Redesigning a nanobody against a single-stranded DNA-binding protein

The target is a single-stranded DNA-binding protein from Bacillota, possibly just one domain of it. All the structures and outcomes here are computed, and none has been measured at the bench.

Target sequence: MLNKFMVAGRLTADPEIQTKGESRLCKFTIACDRPKRKGEENPETDFFTCTAWNRNADVIVDWFGKGDMVTLVGAVHINRYEKDGQKRSSTEVKVEEIHFNGGKKRENTATTANSYENPYAGTEDDPLF

Starting nanobody: QVQLQESGGGLVQAGGSLRLSCTASGRTFSDYPMGWFRQAPGKEREFVATVGRRLRSADYADSVKGRFTISRDNAKNTVYLQMNSLKPEDTAVYYCAAVRYRRLYTVDSADYWGQGTQVTVSS

Modelled complex:
């Protein structure tokens, strides 16, 4: 079945890589601004949790850091589980392709860098019911 | 901002080996993909090798594959180029380069450059 997701956005934090058995894993979040509505000062921002494995994890960790733009192609995976007697879900983008946007990095100011901080970092996933 | 300083250049006989070092001063060395470029007299500066931030990805120009190895030690803020089986054609000024955002395969991709170190390979 077709399951494709494409997004361009900026990393909210420096990525970290971890070893899981013989595999390598990088979980990271990107911020993607919605188009500004007329009269709005700042756009709304969507945050996408992404999972990259092995060579894709290496590419993310090796070439990208906080505030860097990346374009991704992947699939949306919804993981269901139970915690503390409550059914929960987590939504993630499984990375399949990584594309570089090519151009000079943007100069980061303290205000601009802070605007990409993920407000949901450290929160639990959404309940299923 | 990062400042780069190469060292380890010199004269070596063909078939010999040499290791170049590039030490970064300033903050955040681990934020920068690094690379080596070289420029022979009368030629344009060309890509030699690149390595990602965490030693997970390295790549080489075809002319040096199998002979040169790039590596980095983030604790020492240093990137290395181990050059084996050197040929007279490898004679050039070698430049260390850094970029934060892009892959480092072209001169235009680099944000920061070192001053260069001369490598001369005699026959």
């Amino acid at each position: 079945m077709l399951n494709k997701f494409m997004v361009a956005g900026r990393l909210t934090a420096d990525p970290e890589i971890q070893t899981k058995g013989e595999s390598r894993l990088c979980k990271f979040t990107i911020a993607c601004d919605r188009p500004k509505r007329k009269g709005e000062e700042n756009p709304e921002t969507d945050f996408f949790t992404c999972t990259a494995w092995n060579r894709n994890a290496d590419v993310i960790v090796d070439w990208f850091g906080k505030g860097d733009m990346v374009t991704l192609v992947g699939a949306v995976h919804i993981n269901r589980y139970e915690k503390d007697g409550q059914k929960r879900s987590s939504t993630e983008v499984k990375v399949e392709e990584i594309h570089f946007n090519g151009g000079k990095k943007r100069e980061n100011t303290a205000t601009t860098a802070n605007s990409y901080e993920n407000p949901y970092a450290g929160t639990e996933d959404d309940p299923l019911f | 901002q990062v400042q780069l300083q190469e060292s380890g250049g010199g004269l070596v006989q063909a078939g010999g080996s040499l290791r170049l070092s590039c030490t970064a001063s300033g903050r955040t060395f681990s934020d920068y993909p690094m690379g080596w470029f070289r420029q022979a007299p009368g030629k344009e500066r060309e890509f030699v090798a690149t390595v990602g931030r965490r030693l997970r990805s390295a790549d080489y120009a075809d002319s040096v594959k199998g002979r040169f190895t790039i590596s980095r030690d983030n604790a020492k803020n240093t990137v290395y180029l181990q050059m084996n089986s050197l040929k007279p054609e490898d004679t050039a000024v070698y430049y260390c380069a850094a970029v934060r955002y892009r892959r480092l395969y072209t001169v235009d991709s680099a944000d920061y450059w070192g001053q260069g170190t001369q490598v001369t390979v005699s026959s």

The model cannot settle on how this starting design sits on the target, so there are no reliable contacts to describe yet. Each trial alters the working design, meaning the best one so far, and is compared with it. Residues are numbered sequentially along each chain, without an antibody numbering scheme.

Trial 1. In the binder's CDR2, changing arginine 56 to serine leaves the ranking about the same. Neither version has a dependable placement, so contacts cannot say why removing the long, positive side chain matters so little. Arginine stays.

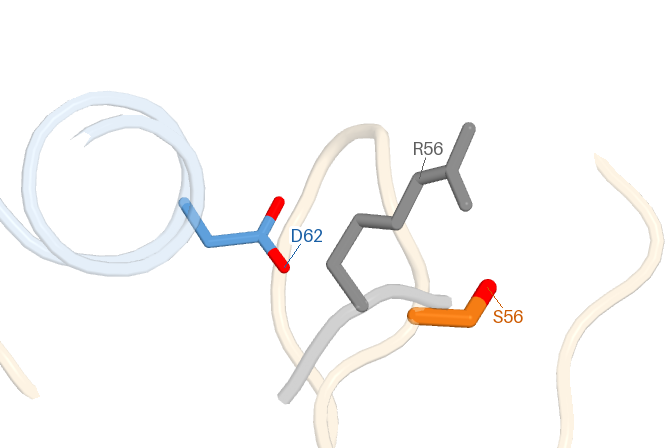
Arginine 56 to serine with target Asp62, showing the old side chain in gray, the new in orange and the target in blue. Here and below, any dashes link polar atoms that lie close in one sampled model; the discussion ignores those that don't recur across predictions.

Trial 2. Valine 51 to aspartate and arginine 54 to proline in CDR2, with arginine 103 to histidine in CDR3, rank worse. The binder still has no clear position. A charge at the usually inward-facing position 51, or a proline restricting the loop, could be responsible, but that is conjecture from general chemistry.

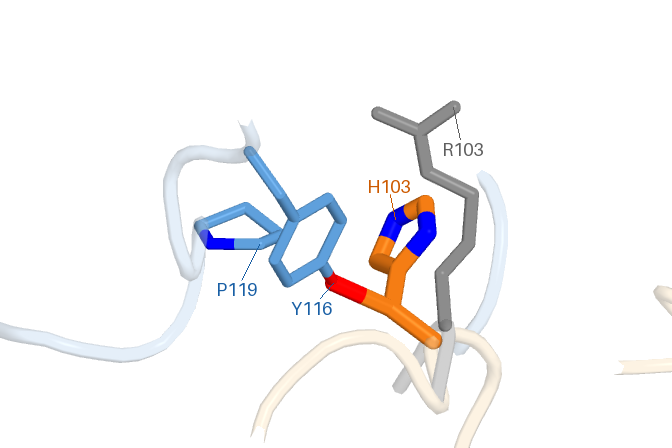
Arginine 103 to histidine, overlaid in the variant's pose with target Tyr116 and Pro119.

Trial 3. Arginine 53 to asparagine and arginine 54 to histidine in CDR2, plus arginine 102 to histidine in CDR3, come out behind in the prediction. The loops lose considerable positive charge, but without a trustworthy pose no particular interaction explains the decline.

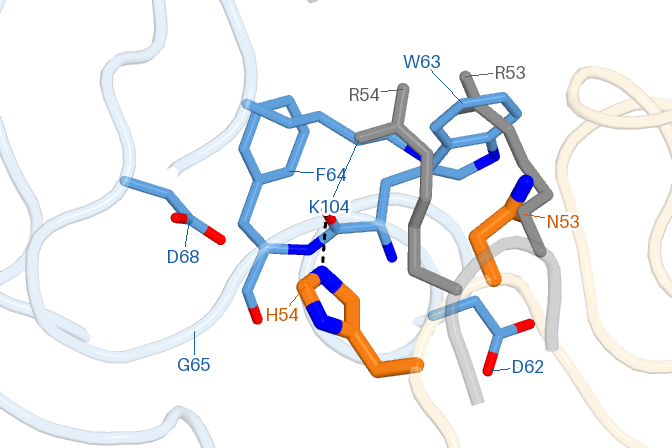
Arginine 53 to asparagine and arginine 54 to histidine, with target residues including Asp62, Trp63 and Asp68.

Trial 4. For arginine 53 to phenylalanine alone, the predicted effect is negative. Placement remains uncertain, though this isolated change suggests that the position prefers a flexible, charged side chain to an aromatic ring. The starting sequence is still the working design.

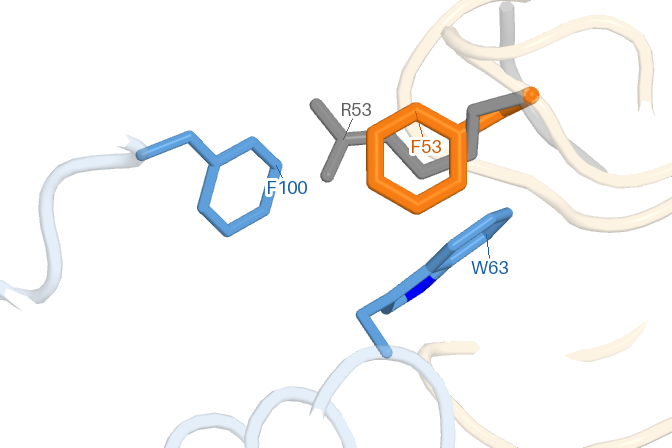
Arginine 53 to phenylalanine, overlaid in the variant's pose with target Trp63 and Phe100.

Trial 5. Serine 57 to isoleucine, in CDR2, ranks better. The binder now takes a defined position against a target helix. Its Ile57 rests against target Arg55, Asp58, Val59, Asp62 and Trp63, and its backbone hydrogen-bonds to that Asp62. A branched hydrocarbon probably covers the nonpolar surface of the valine and tryptophan in a way that small, polar serine cannot. This becomes the working design.

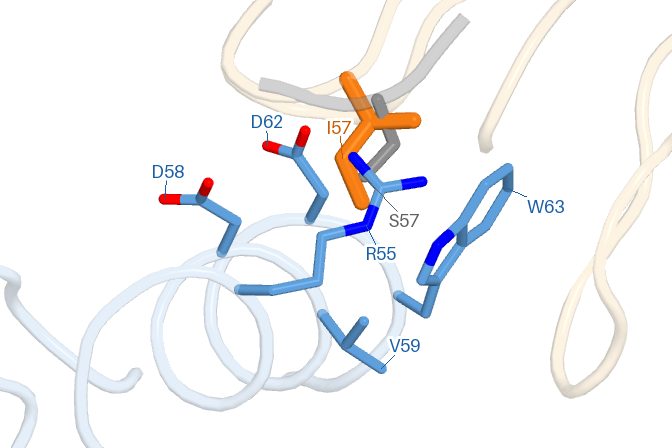
Serine 57 to isoleucine, with target Arg55, Asp58, Val59, Asp62 and Trp63.

Trial 6. Tyrosine 101 to isoleucine, arginine 102 to isoleucine and tyrosine 112 to methionine, all in CDR3, rank far worse. Beforehand, binder Tyr101 lies against target Asp68, binder Arg102 meets target Lys104 despite their like charges, and binder Tyr112 has no consistent partner. Afterward the defined pose is gone. Any relief of repulsion is apparently outweighed by altered packing or loop shape, though the changes cannot be separated.

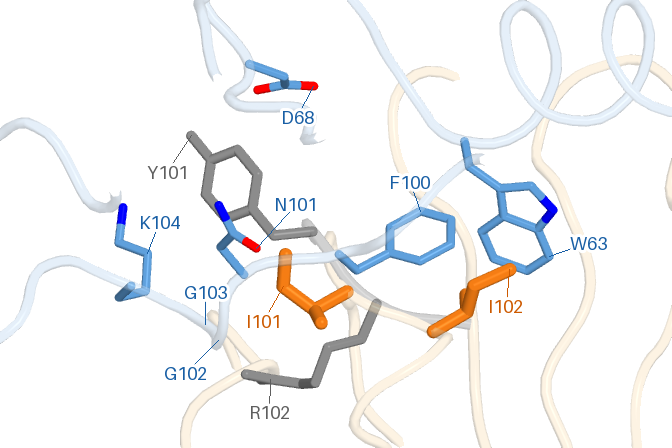
Tyrosine 101 and arginine 102 each changed to isoleucine, with target residues including Asp68, Phe100 and Lys104.

Trial 7. Arginine 27 to serine in CDR1, leucine 55 to valine in CDR2 and arginine 103 to leucine in CDR3 come out about level. Position 27 has no stable contact either way. Binder Val55 makes a backbone hydrogen bond to target Asp62, which leucine only grazed, and binder Leu103 lies against target Trp63 and Phe100 as arginine did, suggesting that this contact relies on hydrocarbon surface. Elsewhere, binder Arg54 gains a salt bridge to target Asp14, while binder Ile57 loses its packing against target Asp62. The changes are not kept.

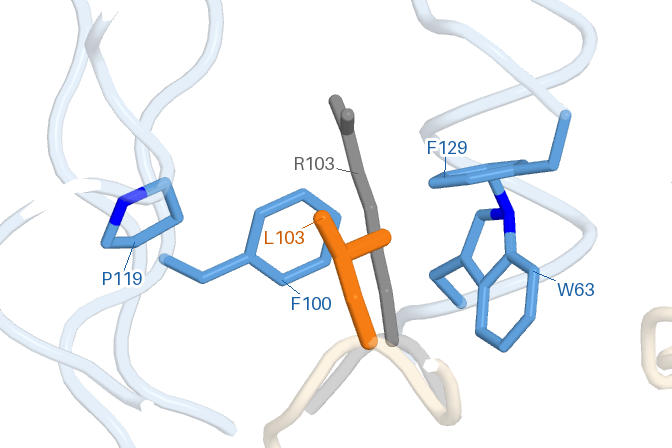
Arginine 103 to leucine, with target Trp63, Phe100, Pro119 and Phe129.

Trial 8. Changing isoleucine 57 to lysine makes the design far less likely to bind, by the model. With the isoleucine's broad contact along the target helix removed, the binder can no longer be placed reliably. Target Asp58 and Asp62 might seem to invite a lysine, but the result suggests that covering target Val59 and Trp63 with a nonpolar group matters more.

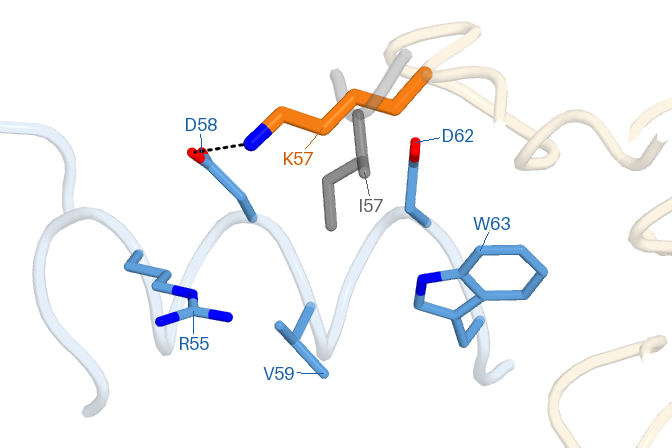
Isoleucine 57 to lysine, with target Arg55, Asp58, Val59, Asp62 and Trp63.

Trial 9. Tyrosine 32 to arginine, glycine 52 to threonine and arginine 100 to tyrosine, one in each CDR, come out far behind. The pose becomes uncertain, although binder Tyr32 and Arg100 had no lasting contacts and Gly52 only brushed target Asp62 and Trp63. There may be no room for a side chain at 52, but the other changes could equally disturb the loops.

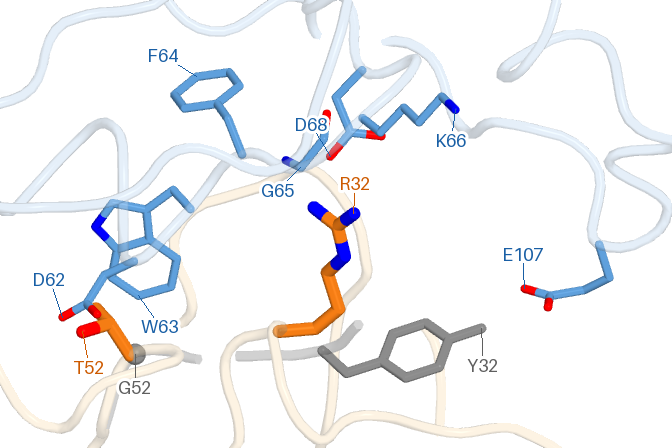
Glycine 52 to threonine and tyrosine 32 to arginine, laid onto the earlier pose with target residues including Asp62, Trp63 and Lys66.

Trial 10. Leucine 55 to glutamate in CDR2, with tyrosine 101 to asparagine and leucine 104 to isoleucine in CDR3, has a positive predicted effect. Where the tyrosine met only target Asp68, binder Asn101 contacts target Phe64, Asp68 and Met69 and hydrogen-bonds to the methionine's backbone. Position 55 still just skims target Asp62, and position 104 loses its faint contact with target Trp63. Binder Arg54 gains a salt bridge to target Glu16 and binder Arg100 a hydrogen bond to the target's Lys66 backbone, while binder Ile57 stops packing against target Asp62. The added polar contacts plausibly help, but no single change can take the credit. All three carry forward.

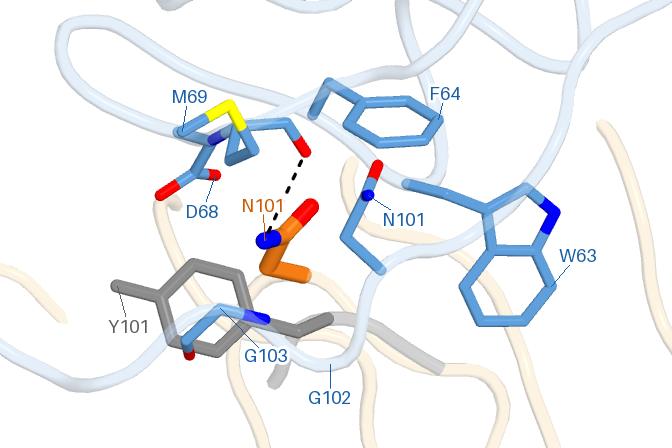
Tyrosine 101 to asparagine, with target residues including Phe64, Asp68 and Met69.

Trial 11. Arginine 54 to lysine makes no appreciable difference to the ranking. The arginine forms salt bridges with target Asp14 and Glu16 and a hydrogen bond to the target's Pro15 backbone. Lysine loses all of these, retaining the contact with target Val61 and the backbone hydrogen bond to target Asp62. Those attractive-looking salt bridges therefore seem dispensable. The working design keeps arginine.

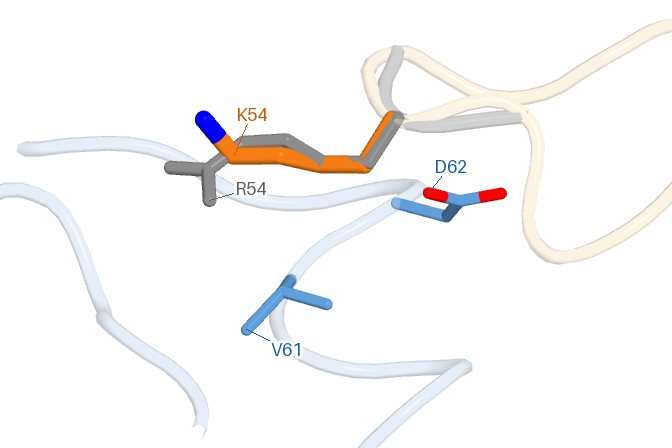
Arginine 54 to lysine, with target Val61 and Asp62.

Trial 12. With proline 33 to threonine in CDR1, and arginine 53 to tyrosine and arginine 56 to valine in CDR2, the predicted effect is strongly negative. In the working design, binder Pro33 sits against target Trp63. Binder Arg53 forms a salt bridge with target Asp14 and hydrogen bonds with the target backbone at Asp62 and Phe64. Binder Arg56 pairs with target Asp58 and lies along target Ile17 and Asp62. The variant has no settled pose. This fits the poor showing of an aromatic at 53 in trial 4, though any of the changes could contribute.

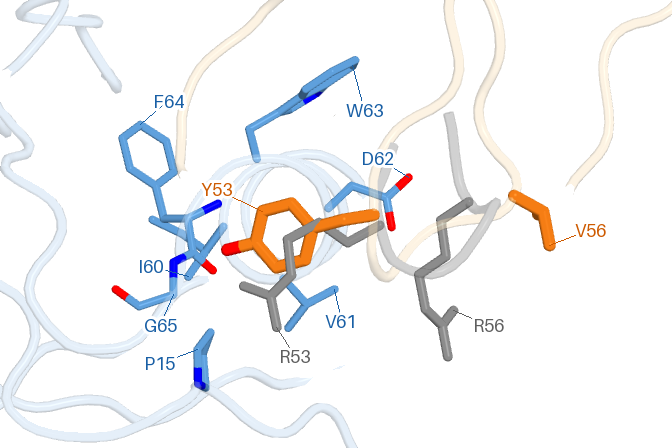
Arginine 53 to tyrosine and arginine 56 to valine, laid onto the earlier pose with target residues including Pro15, Asp62 and Phe64.

Trial 13. Arginine 100 to asparagine, in CDR3, is roughly neutral in the prediction. The arginine's salt bridge to target Asp68 and hydrogen bond to the target's Lys66 backbone give way to a glancing contact with target Lys104. Perhaps these polar interactions barely repay the cost of displacing water. The change is not adopted.

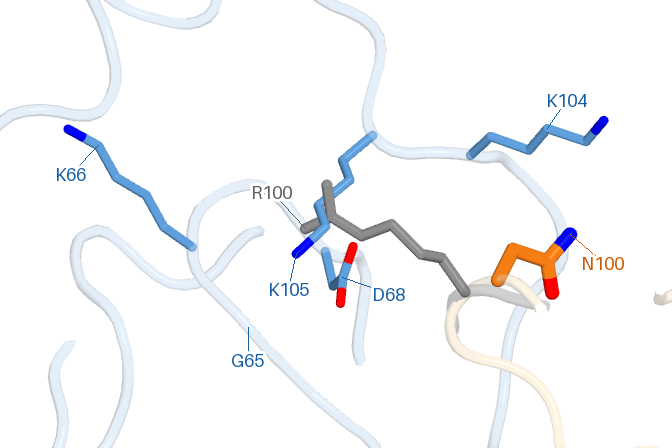
Arginine 100 to asparagine, with target residues including Lys66, Asp68 and Lys104.

Trial 14. Glutamate 55 to tyrosine, arginine 103 to histidine and tyrosine 112 to phenylalanine rank worse. Contacts at binder positions 55 and 112 remain marginal and absent, respectively. Binder His103 keeps target Phe100 but loses target Trp63, and the bonds from binder Arg54 to target Glu16 and from binder Arg100 to target Lys66 disappear. Since trials 11 and 13 tolerate those last losses individually, histidine's shorter reach is a reasonable, unproven suspect.

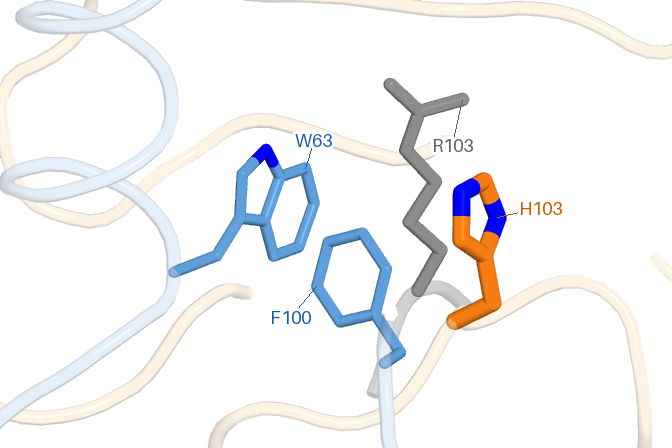
Arginine 103 to histidine, with target Trp63 and Phe100.

Trial 15. Threonine 50 to tryptophan, glycine 52 to asparagine and isoleucine 57 to leucine, all in CDR2, leave the design far less likely to bind, by the model. All three original residues touch target Trp63, the glycine only lightly, and the variant cannot be positioned with confidence. Crowding around that ring is a plausible cause. Whether leucine alone would serve at 57 remains open.

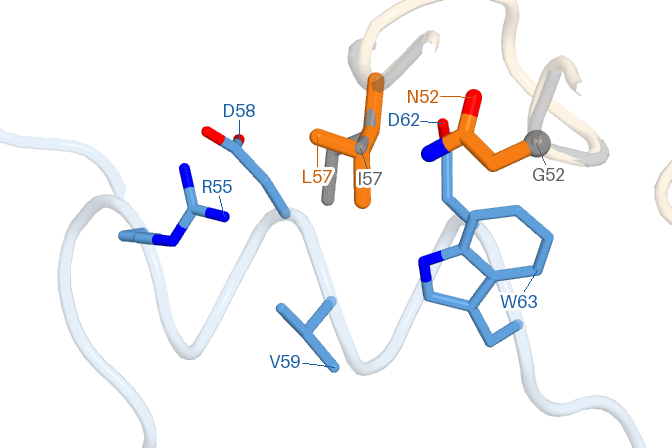
Isoleucine 57 to leucine and glycine 52 to asparagine, laid onto the earlier pose with target residues including Val59, Asp62 and Trp63.

Trial 16. Arginine 56 to tyrosine, asparagine 101 to tyrosine and arginine 102 to glycine come out ahead in the prediction. Binder Tyr56 gives up the salt bridge to target Asp58, but removes a like-charge encounter with target Arg24 and spreads over target Ile17, Arg24, Asp58, Val61 and Asp62. The restored binder Tyr101 lies along target Asp68, Gly102, Gly103 and Lys104, leaving target Phe64 and Met69. Binder position 102 trades its contact with target Gly102 for light ones with target Trp63 and Phe100. The pose shifts too: binder Glu55 gains a backbone hydrogen bond to target Asp62 and binder Ile57 packs against it again, while the bonds to target Pro15, Glu16 and Lys66 are lost. A closer fit around the helix may explain the gain, but the changes are not tested separately. All three enter the working design.

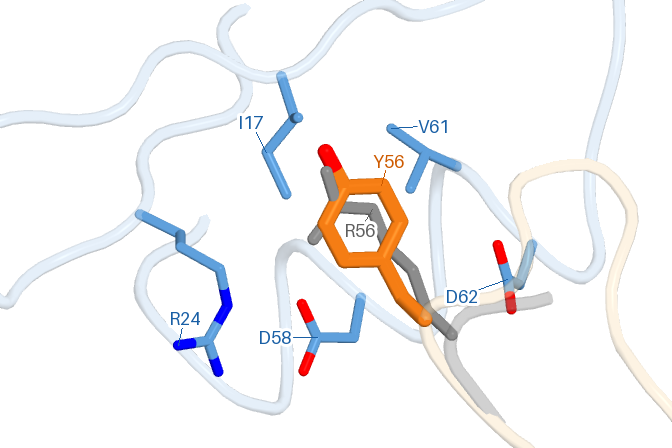
Arginine 56 to tyrosine, with target Ile17, Arg24, Asp58, Val61 and Asp62.

Trial 17. Arginine 54 to lysine, alanine 58 to serine and isoleucine 104 to leucine rank about the same. Binder Lys54 preserves the contacts with target Val61 and Asp62, CDR2 position 58 has no regular partner either way, and binder Leu104 only grazes target Trp63. The interface hardly changes, and the working design stands.

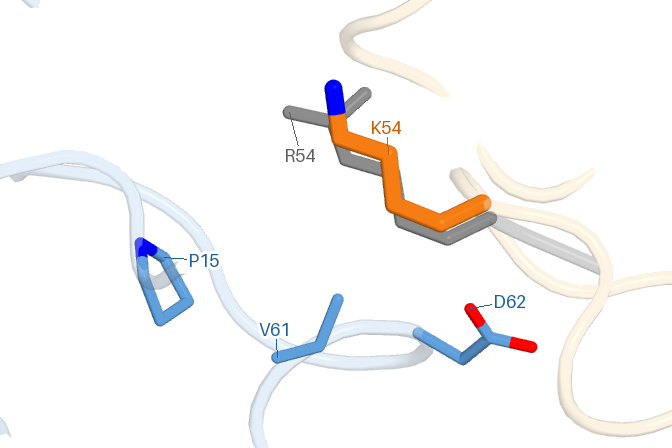
Arginine 54 to lysine, with target Pro15, Val61 and Asp62.

The best design overall comes from trial 16. It carries leucine 55 to glutamate, arginine 56 to tyrosine, serine 57 to isoleucine, arginine 102 to glycine and leucine 104 to isoleucine. It ranks far better than the start, although confidence in its predicted interface is only moderate.

Final nanobody: QVQLQESGGGLVQAGGSLRLSCTASGRTFSDYPMGWFRQAPGKEREFVATVGRREYIADYADSVKGRFTISRDNAKNTVYLQMNSLKPEDTAVYYCAAVRYGRIYTVDSADYWGQGTQVTVSS

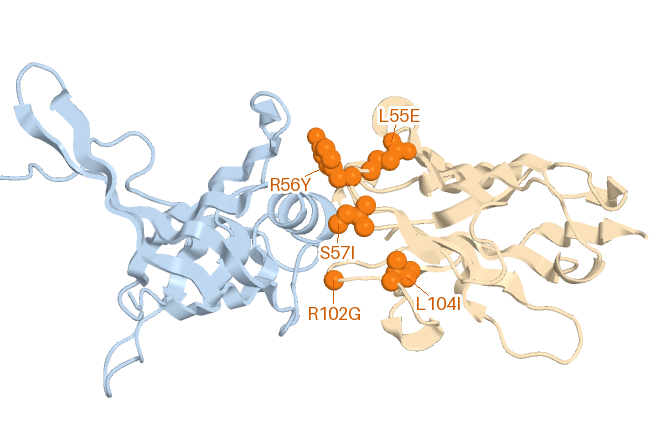
The final complex, with the target pale blue, the binder pale orange and side chains that differ from the start as orange spheres.

The predictions favor a binder whose CDR2 wraps around target Asp62, with the backbone of binder residues 53 through 57 hydrogen-bonding to it. The clearest side-chain preferences are nonpolar isoleucine at 57, against target Val59 and Trp63, and arginine at 53, paired with target Asp14. Evidence from combined changes also supports tyrosine at 56 beside target Ile17 and Arg24, proline at 33 against target Trp63, and a side chain at 103, arginine or leucine, that spans target Trp63 and Phe100. Binder Tyr101 extends the interface toward target Asp68, though asparagine is also accommodated there.

The predictions disfavor lysine or serine at 57 and an aromatic at 53, and less certainly histidine at 103 or extra bulk at 50 and 52. Salt bridges from binder positions 54 and 100 appear optional, so the model's preference is for close packing around the target helix ahead of additional charge pairs.